Nanobody design against an archaeal Toprim domain protein

This site asked a binder to handle two kinds of chemistry at once: nonpolar side chains on exposed strands, and a surrounding set of lysines, arginines and polar loops. Covering the first meant finding partners for the second. The target was a Toprim domain-containing protein from a Candidatus Woesearchaeota archaeon, possibly just one domain of it. All structures, and all verdicts on whether a substitution helped, hurt or left binding alone, came from computation rather than measurement.

Target sequence: MEQLNQLKNLKNDEIIVVEGKNDMRALRKLGIDSSIFLLNNRYKSLVERSESLAKSSRVILLLDTDQKGQELTKQMQNHLKDQGVHVNTKLGKTLLRTAGCRTVESLASVLNKTG

Starting nanobody: QVQLQESGGGLVQAGGSLRLSCAASGSDFSDDDMGWYRQAPGKEREFVAGIDWSGRTDYADSVKGRFTISRDNAKNTVYLQMNSLKPEDTAVYYCAVVADYHGLAYLRGRDLISYWGQGTQVTVSS

The two are predicted to dock like this:
Amino acid sequence: MEQLNQLKNLKNDEIIVVEGKNDMRALRKLGIDSSIFLLNNRYKSLVERSESLAKSSRVILLLDTDQKGQELTKQMQNHLKDQGVHVNTKLGKTLLRTAGCRTVESLASVLNKTG
Amino acid sequence: QVQLQESGGGLVQAGGSLRLSCAASGSDFSDDDMGWYRQAPGKEREFVAGIDWSGRTDYADSVKGRFTISRDNAKNTVYLQMNSLKPEDTAVYYCAVVADYHGLAYLRGRDLISYWGQGTQVTVSS
Repeated sequence: MEQLNQLKNLKNDEIIVVEGKNDMRALRKLGIDSSIFLLNNRYKSLVERSESLAKSSRVILLLDTDQKGQELTKQMQNHLKDQGVHVNTKLGKTLLRTAGCRTVESLASVLNKTG
Repeated sequence: QVQLQESGGGLVQAGGSLRLSCAASGSDFSDDDMGWYRQAPGKEREFVAGIDWSGRTDYADSVKGRFTISRDNAKNTVYLQMNSLKPEDTAVYYCAVVADYHGLAYLRGRDLISYWGQGTQVTVSS
């Protein structure tokens, strides 16, 4: 799967953004060892989390494609753009669509079964 | 409430060995990257060793080949085996966790550390 290969071959200054640890675990089960940032932090605002990411050359947003995930993607994209960060949302959306998943955490079970 | 508790420090002769432990409580850090830092009197806190979620490790040049970092996720604990100790290894040693970022390189940045331990003194006499 082309999208998985792209996620596995990220540069050292690129980072994947997911919501929580279950999403990260799913990616790790798929052999993705690339750097990951977790958005789920009850002590930081969305603005503060986007400021933490400003050090990266490119951010790959990989969030759920349901209504909540789409809104979070848009909010993060807007904040990161304001910080001058290059943001990719297409890779994550294409991966979830091709796998038939709406949630990132289900990717490992779906893709490992289909081989 | 997250707590990191270091132990295993003490006084040791040059050439000797110590094993530091850092027991974490208040959260499960099995998926997080963890590390050890040290601070000698009058110096800034410096990176010593880091270990990622998969067990991959990184070391400062000054300790490479002498120190070994490891983790036991069942005990929520990270260790530092220090061999061939030198007087210049004398410092307070701190355990650290990076909770937001997951990538071995992020342990080298002190400003990205989410949680610090209270420290344990290591003194190496000649």

Residues are numbered sequentially along each chain, not by an antibody scheme. In the starting model, the nanobody's CDR1 faced target K21 and R25, CDR2 met target R28 and D33, and CDR3 lay along target I15 and I36 to L38. Every substitution was made in the nanobody, and each variant was built on and compared with the running best.

Variant 1. H102A gave a large predicted loss. This CDR3 histidine had packed against target M24, I36 and L38 while forming a backbone-to-backbone hydrogen bond with I36. With alanine, the complex could not be modelled confidently. Alanine can make the same backbone bond, so the ring's fit was probably what was missed.

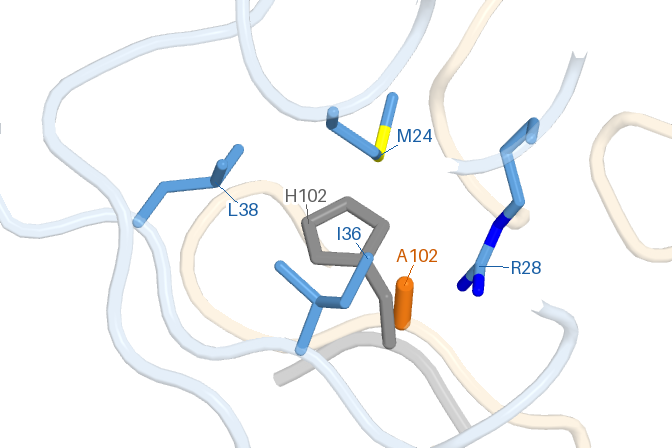
H102A with target M24, R28, I36 and L38, showing the old side chain in gray, the new one in orange and target residues in blue. These views use one predicted model apiece and draw its polar contacts as dashes; the description keeps to bonds found in a majority of the models.

Variant 2. D31G/Y106R also brought a large predicted loss. In CDR1, D31 had rested against target R25 in a salt bridge, while Y106 in CDR3 had covered target I15. No reliable pose emerged. Removing a charge pair and placing a charge beside a nonpolar residue could each have hurt, and their effects could not be separated.

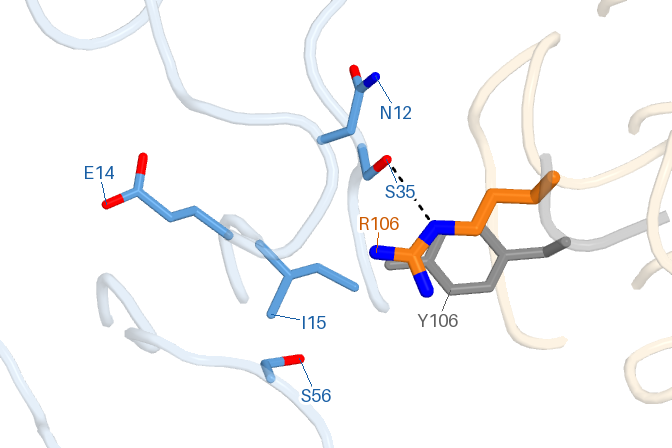
Y106R with target N12, E14, I15, S35 and S56.

Variant 3. For D32V, the predicted loss was large. The CDR1 aspartate had formed a salt bridge with target K21. Valine cannot offer the lysine a countercharge, which may explain why the nanobody no longer found a well-defined position.

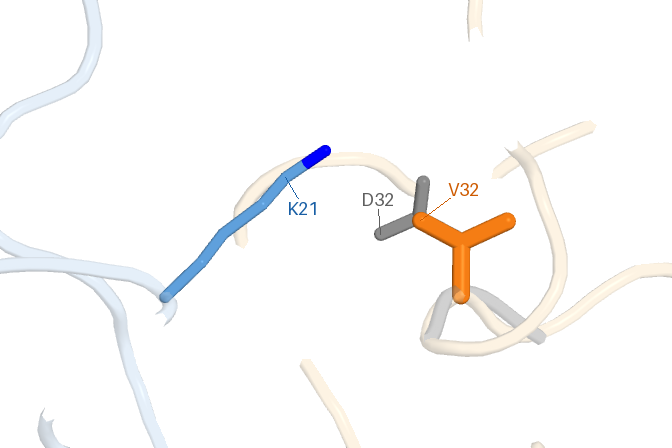
D32V with target K21.

Variant 4. A99W led to a large predicted loss. The CDR3 alanine had only grazed target L38, and the tryptophan version had no trustworthy pose. So bulky a ring may have crowded the interface or distorted the loop just ahead of its contact residues.

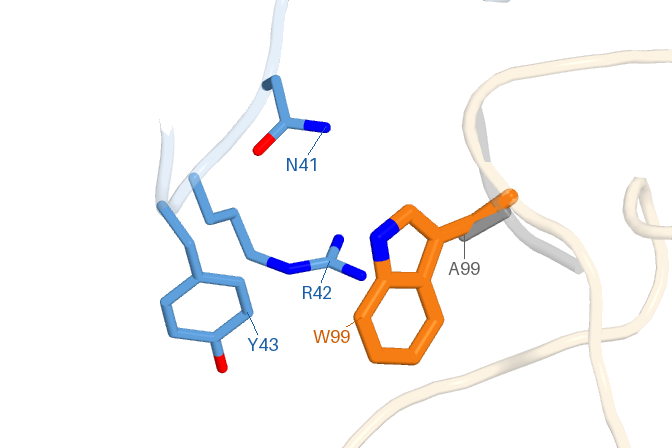
A99W with target N41, R42 and Y43.

Variant 5. R56N came out as a large predicted loss. The CDR2 arginine had lain against target D33 and paired with its charge. Asparagine, shorter and neutral, cannot make that salt bridge, a plausible reason why the modelled complex became uncertain.

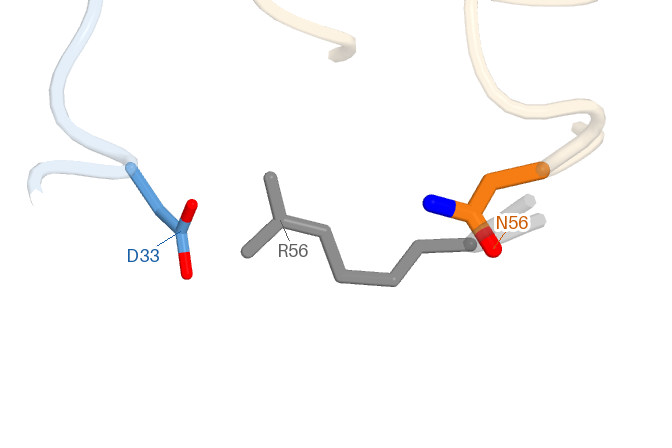
R56N with target D33.

Variant 6. A105Q produced a predicted gain and became the running best. The CDR3 alanine had made no consistent contact, whereas glutamine hydrogen-bonded to the backbone of target N12 and to target S35. Its longer, polar side chain apparently reached loop groups that a methyl could not use.

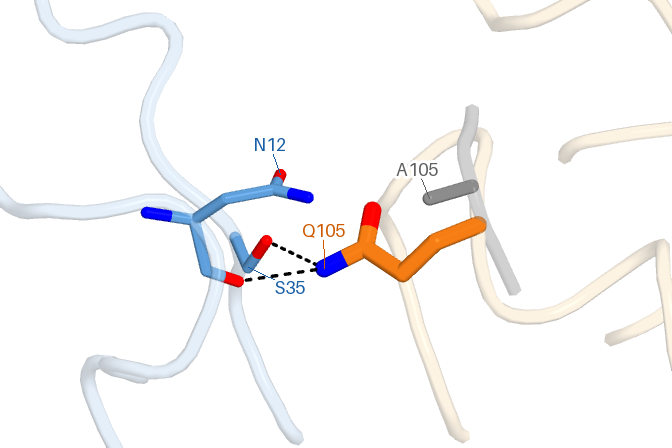
A105Q with target N12 and S35.

Variant 7. Y101R resulted in a large predicted loss. The CDR3 tyrosine had packed against target I15, F37 and S52 and hydrogen-bonded to S52. Arginine left the binding pose unresolved, probably because a flexible, charged chain replaced the ring poorly on this largely nonpolar patch.

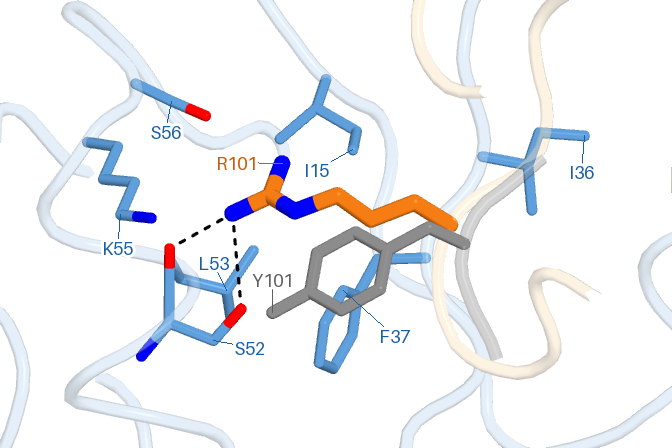
Y101R with target I15, F37, S52, L53 and K55.

Variant 8. With Y101N, there was again a large predicted loss, and no dependable model of the complex. Asparagine can form hydrogen bonds but offers little surface to cover target I15 and F37. This suggested that polarity could not stand in for the tyrosine's packing.

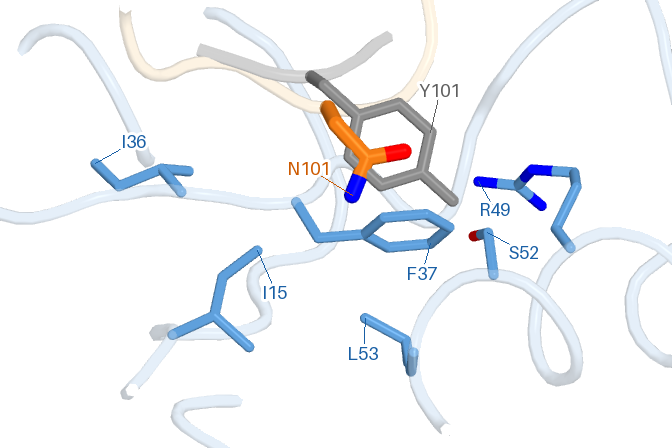
Y101N with target I15, F37, S52 and L53.

Variant 9. Y101E likewise caused a large predicted loss. Glutamate gave no settled pose, despite the basic target residues nearby. Positive, neutral polar and negative replacements had now fared alike, pointing to the missing ring over target I15 and F37 as the common cause.

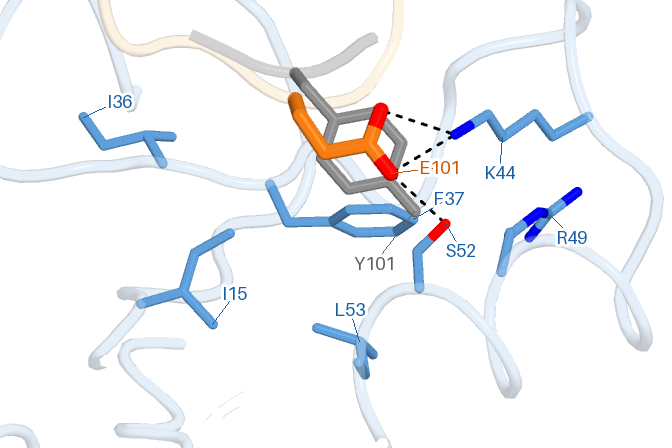
Y101E with target I15, F37, K44, R49 and S52.

Variant 10. D100E left predicted binding about the same and was not kept. In the running best, this CDR3 aspartate had a backbone-to-backbone hydrogen bond with target L38, a hydrogen bond to target N41 and a salt bridge with target R49. Glutamate retained the backbone bond, packed against target F37 and K44, and moved the salt bridge to K44. The N41 bond disappeared, as did the one from nanobody Y101 to target S52. The exchanges seemed to balance out.

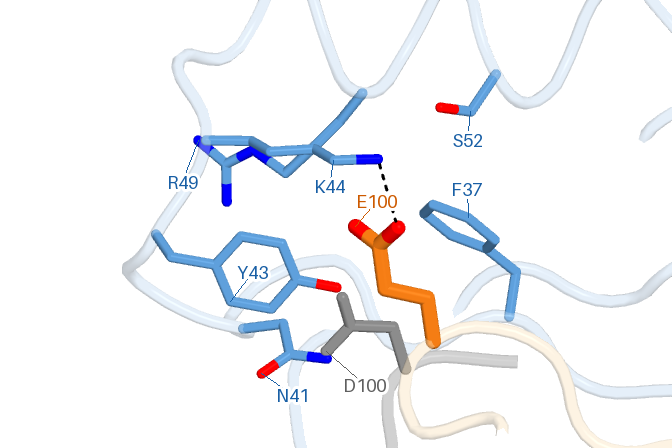
D100E with target F37, N41, K44 and R49.

Variant 11. D31E made no appreciable difference to predicted binding, so the running best stood. Like aspartate, glutamate packed against target R25 and formed a salt bridge with it. The flexible arginine could presumably accommodate either length of acid.

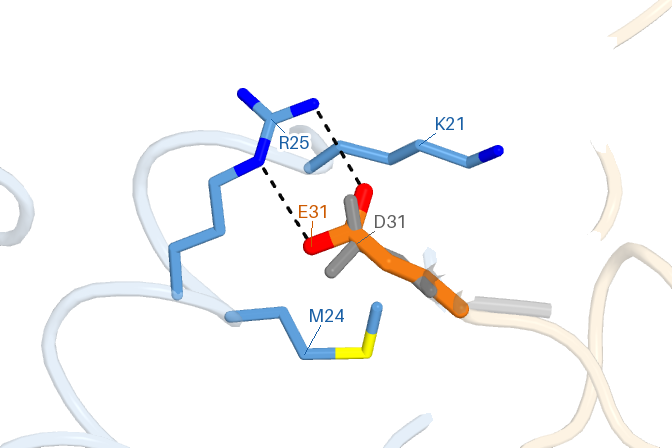
D31E with target K21, M24 and R25.

Variant 12. Y106P/D111S incurred a large predicted loss. Within CDR3, Y106 had by then packed against target I15 and S35, while D111 only brushed target K55. The variant could not be placed with confidence. Proline removes the aromatic ring and constrains the backbone, making it a likely suspect, but neither substitution was tested alone.

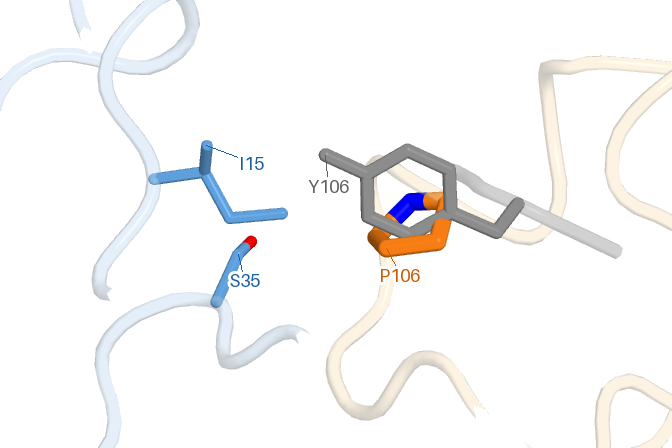
Y106P with target I15 and S35.

Variant 13. D28L was about neutral for predicted binding and was set aside. The CDR1 aspartate had made only marginal contact with target K21. Leucine packed against that lysine, while nanobody Y101 lost its hydrogen bond to target S52. This position appeared to need no negative charge.

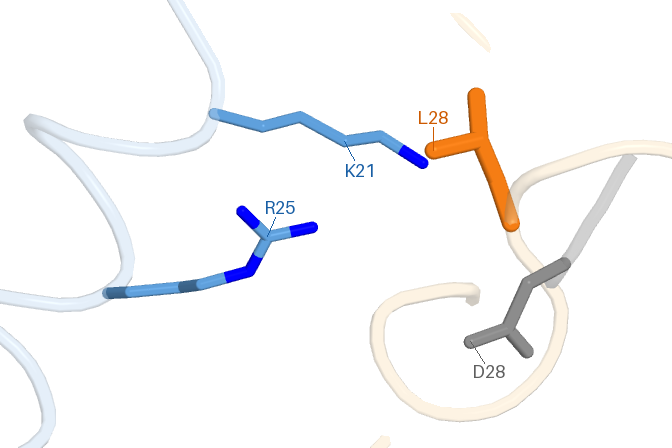
D28L with target K21 and R25.

Variant 14. H102W showed a large predicted loss. The histidine's contacts with target M24, I36 and L38 gave way to an uncertain pose. Since alanine had also done badly, the space probably called for a particular size and shape, with tryptophan too large.

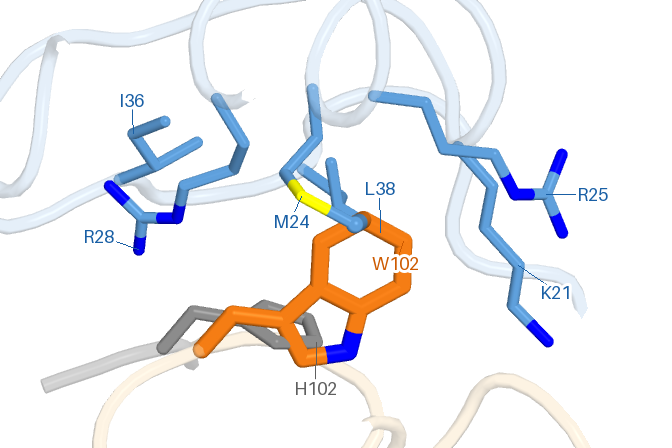
H102W with target M24, R28, I36 and L38.

Variant 15. Y101F/L112E yielded a predicted gain, and both substitutions were carried forward. Phenylalanine gave up the hydrogen bond to target S52 but kept the packing on target I15, F37 and S52, extending it to R49 and L53. Further along CDR3, L112 had lacked a stable contact. E112 formed a salt bridge with target K55, packed against and hydrogen-bonded to target S52, and bonded through its backbone to target R49. Nanobody D111 also gained a backbone hydrogen bond to R49, while nanobody D31 stopped packing on target R25. A nonpolar ring and an acid near a lysine both made chemical sense, but neither could be credited alone.

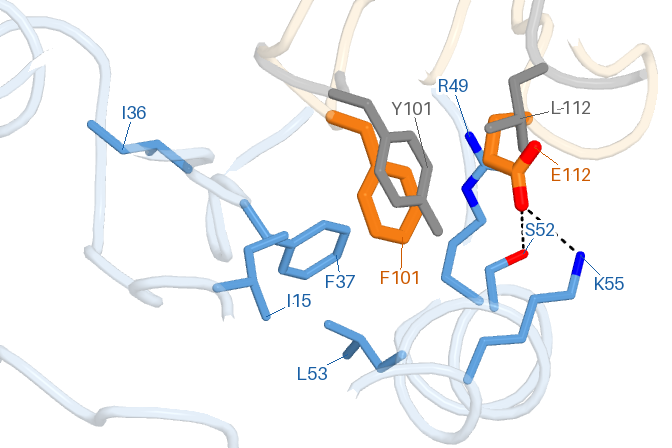
Y101F/L112E with target I15, F37, R49, S52, L53 and K55.

Variant 16. A99V registered a predicted gain and joined the running best. Like alanine, valine scarcely reached target L38. Next door, nanobody D100 switched its salt bridge from target R49 to K44 and gained a hydrogen bond to target N41, while nanobody F101 lost its packing on target R49 and L53. These contacts did not clearly explain the gain. A small branched residue may have steadied the loop where tryptophan was too bulky.

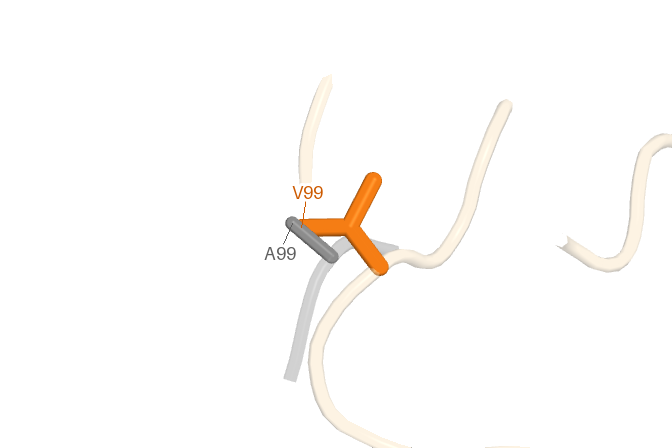
A99V, with no target residue close enough to be drawn.

Variant 17. V98N delivered a predicted gain and was retained. Neither side chain at this CDR3 position made lasting contact with the target. Nanobody D100 returned to target R49, giving up K44 and N41, and nanobody F101 regained target L53. As this partly reversed the previous shifts, the contacts did not account for the result, though an effect on loop shape was possible.

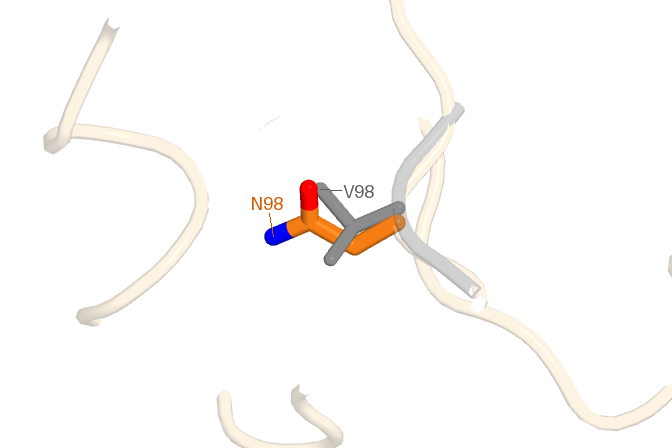
V98N, with no target residue close enough to be drawn.

Variant 18. H102P ended in a large predicted loss, with no convincing pose. Proline lacks both the histidine ring that had fitted against target M24, I36 and L38 and a backbone NH. It may therefore have disrupted the backbone pairing with I36 as well as the packing.

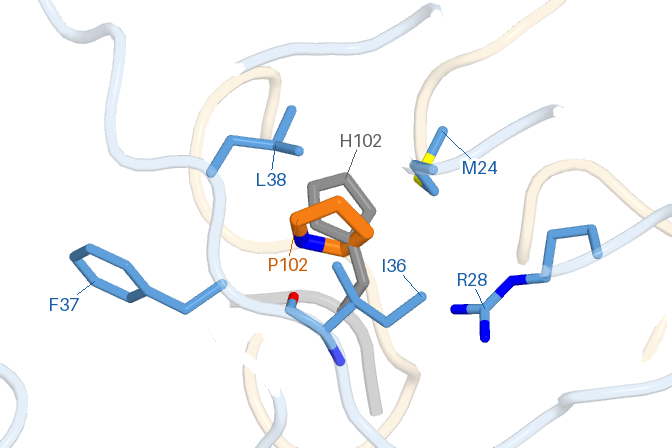
H102P with target M24, I36, F37 and L38.

The best design overall was variant 17, carrying V98N/A99V/Y101F/A105Q/L112E. It showed a large predicted gain over the starting nanobody and a confidently modelled interface.

Final nanobody: QVQLQESGGGLVQAGGSLRLSCAASGSDFSDDDMGWYRQAPGKEREFVAGIDWSGRTDYADSVKGRFTISRDNAKNTVYLQMNSLKPEDTAVYYCAVNVDFHGLQYLRGRDEISYWGQGTQVTVSS

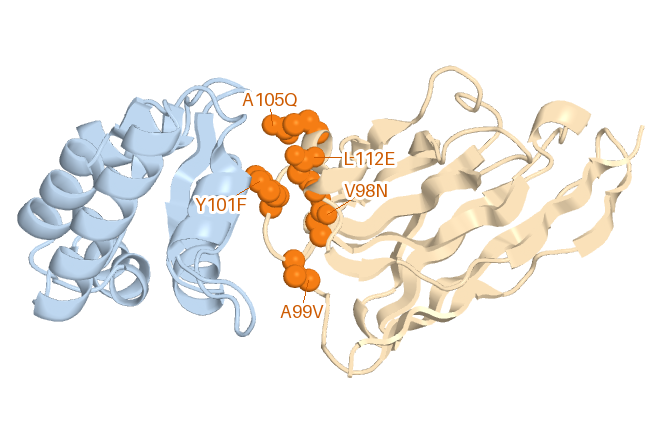
The whole final complex, with the target in pale blue, the nanobody in pale orange and side chains that differ from the start as orange spheres.

The predictions favored an interface centred on CDR3, with nanobody positions 100 and 102 pairing their backbones with target L38 and I36. They favored an acid at 100 near target R49 or K44, an aromatic ring at 101 over target I15 and F37, histidine at 102 against target M24, I36 and L38, and glutamine at 105 reaching target N12 and S35. Around this core, they supported acids at nanobody 31 and 32 facing target R25 and K21. Nanobody Y106 stayed on target I15 but was never changed alone, and nanobody W53, on target R28 and D33, was untested. Nanobody R56 was preferred to asparagine, and E112 arrived in a favorable pair, although neither appeared among the final model's contacts. N98 and V99 seemed to help indirectly.

The predictions disfavored replacing the ring at nanobody 101 with a charged or small polar side chain, putting alanine, tryptophan or proline at 102, adding a bulky ring at 99, and trading the acid at 32 for a nonpolar residue.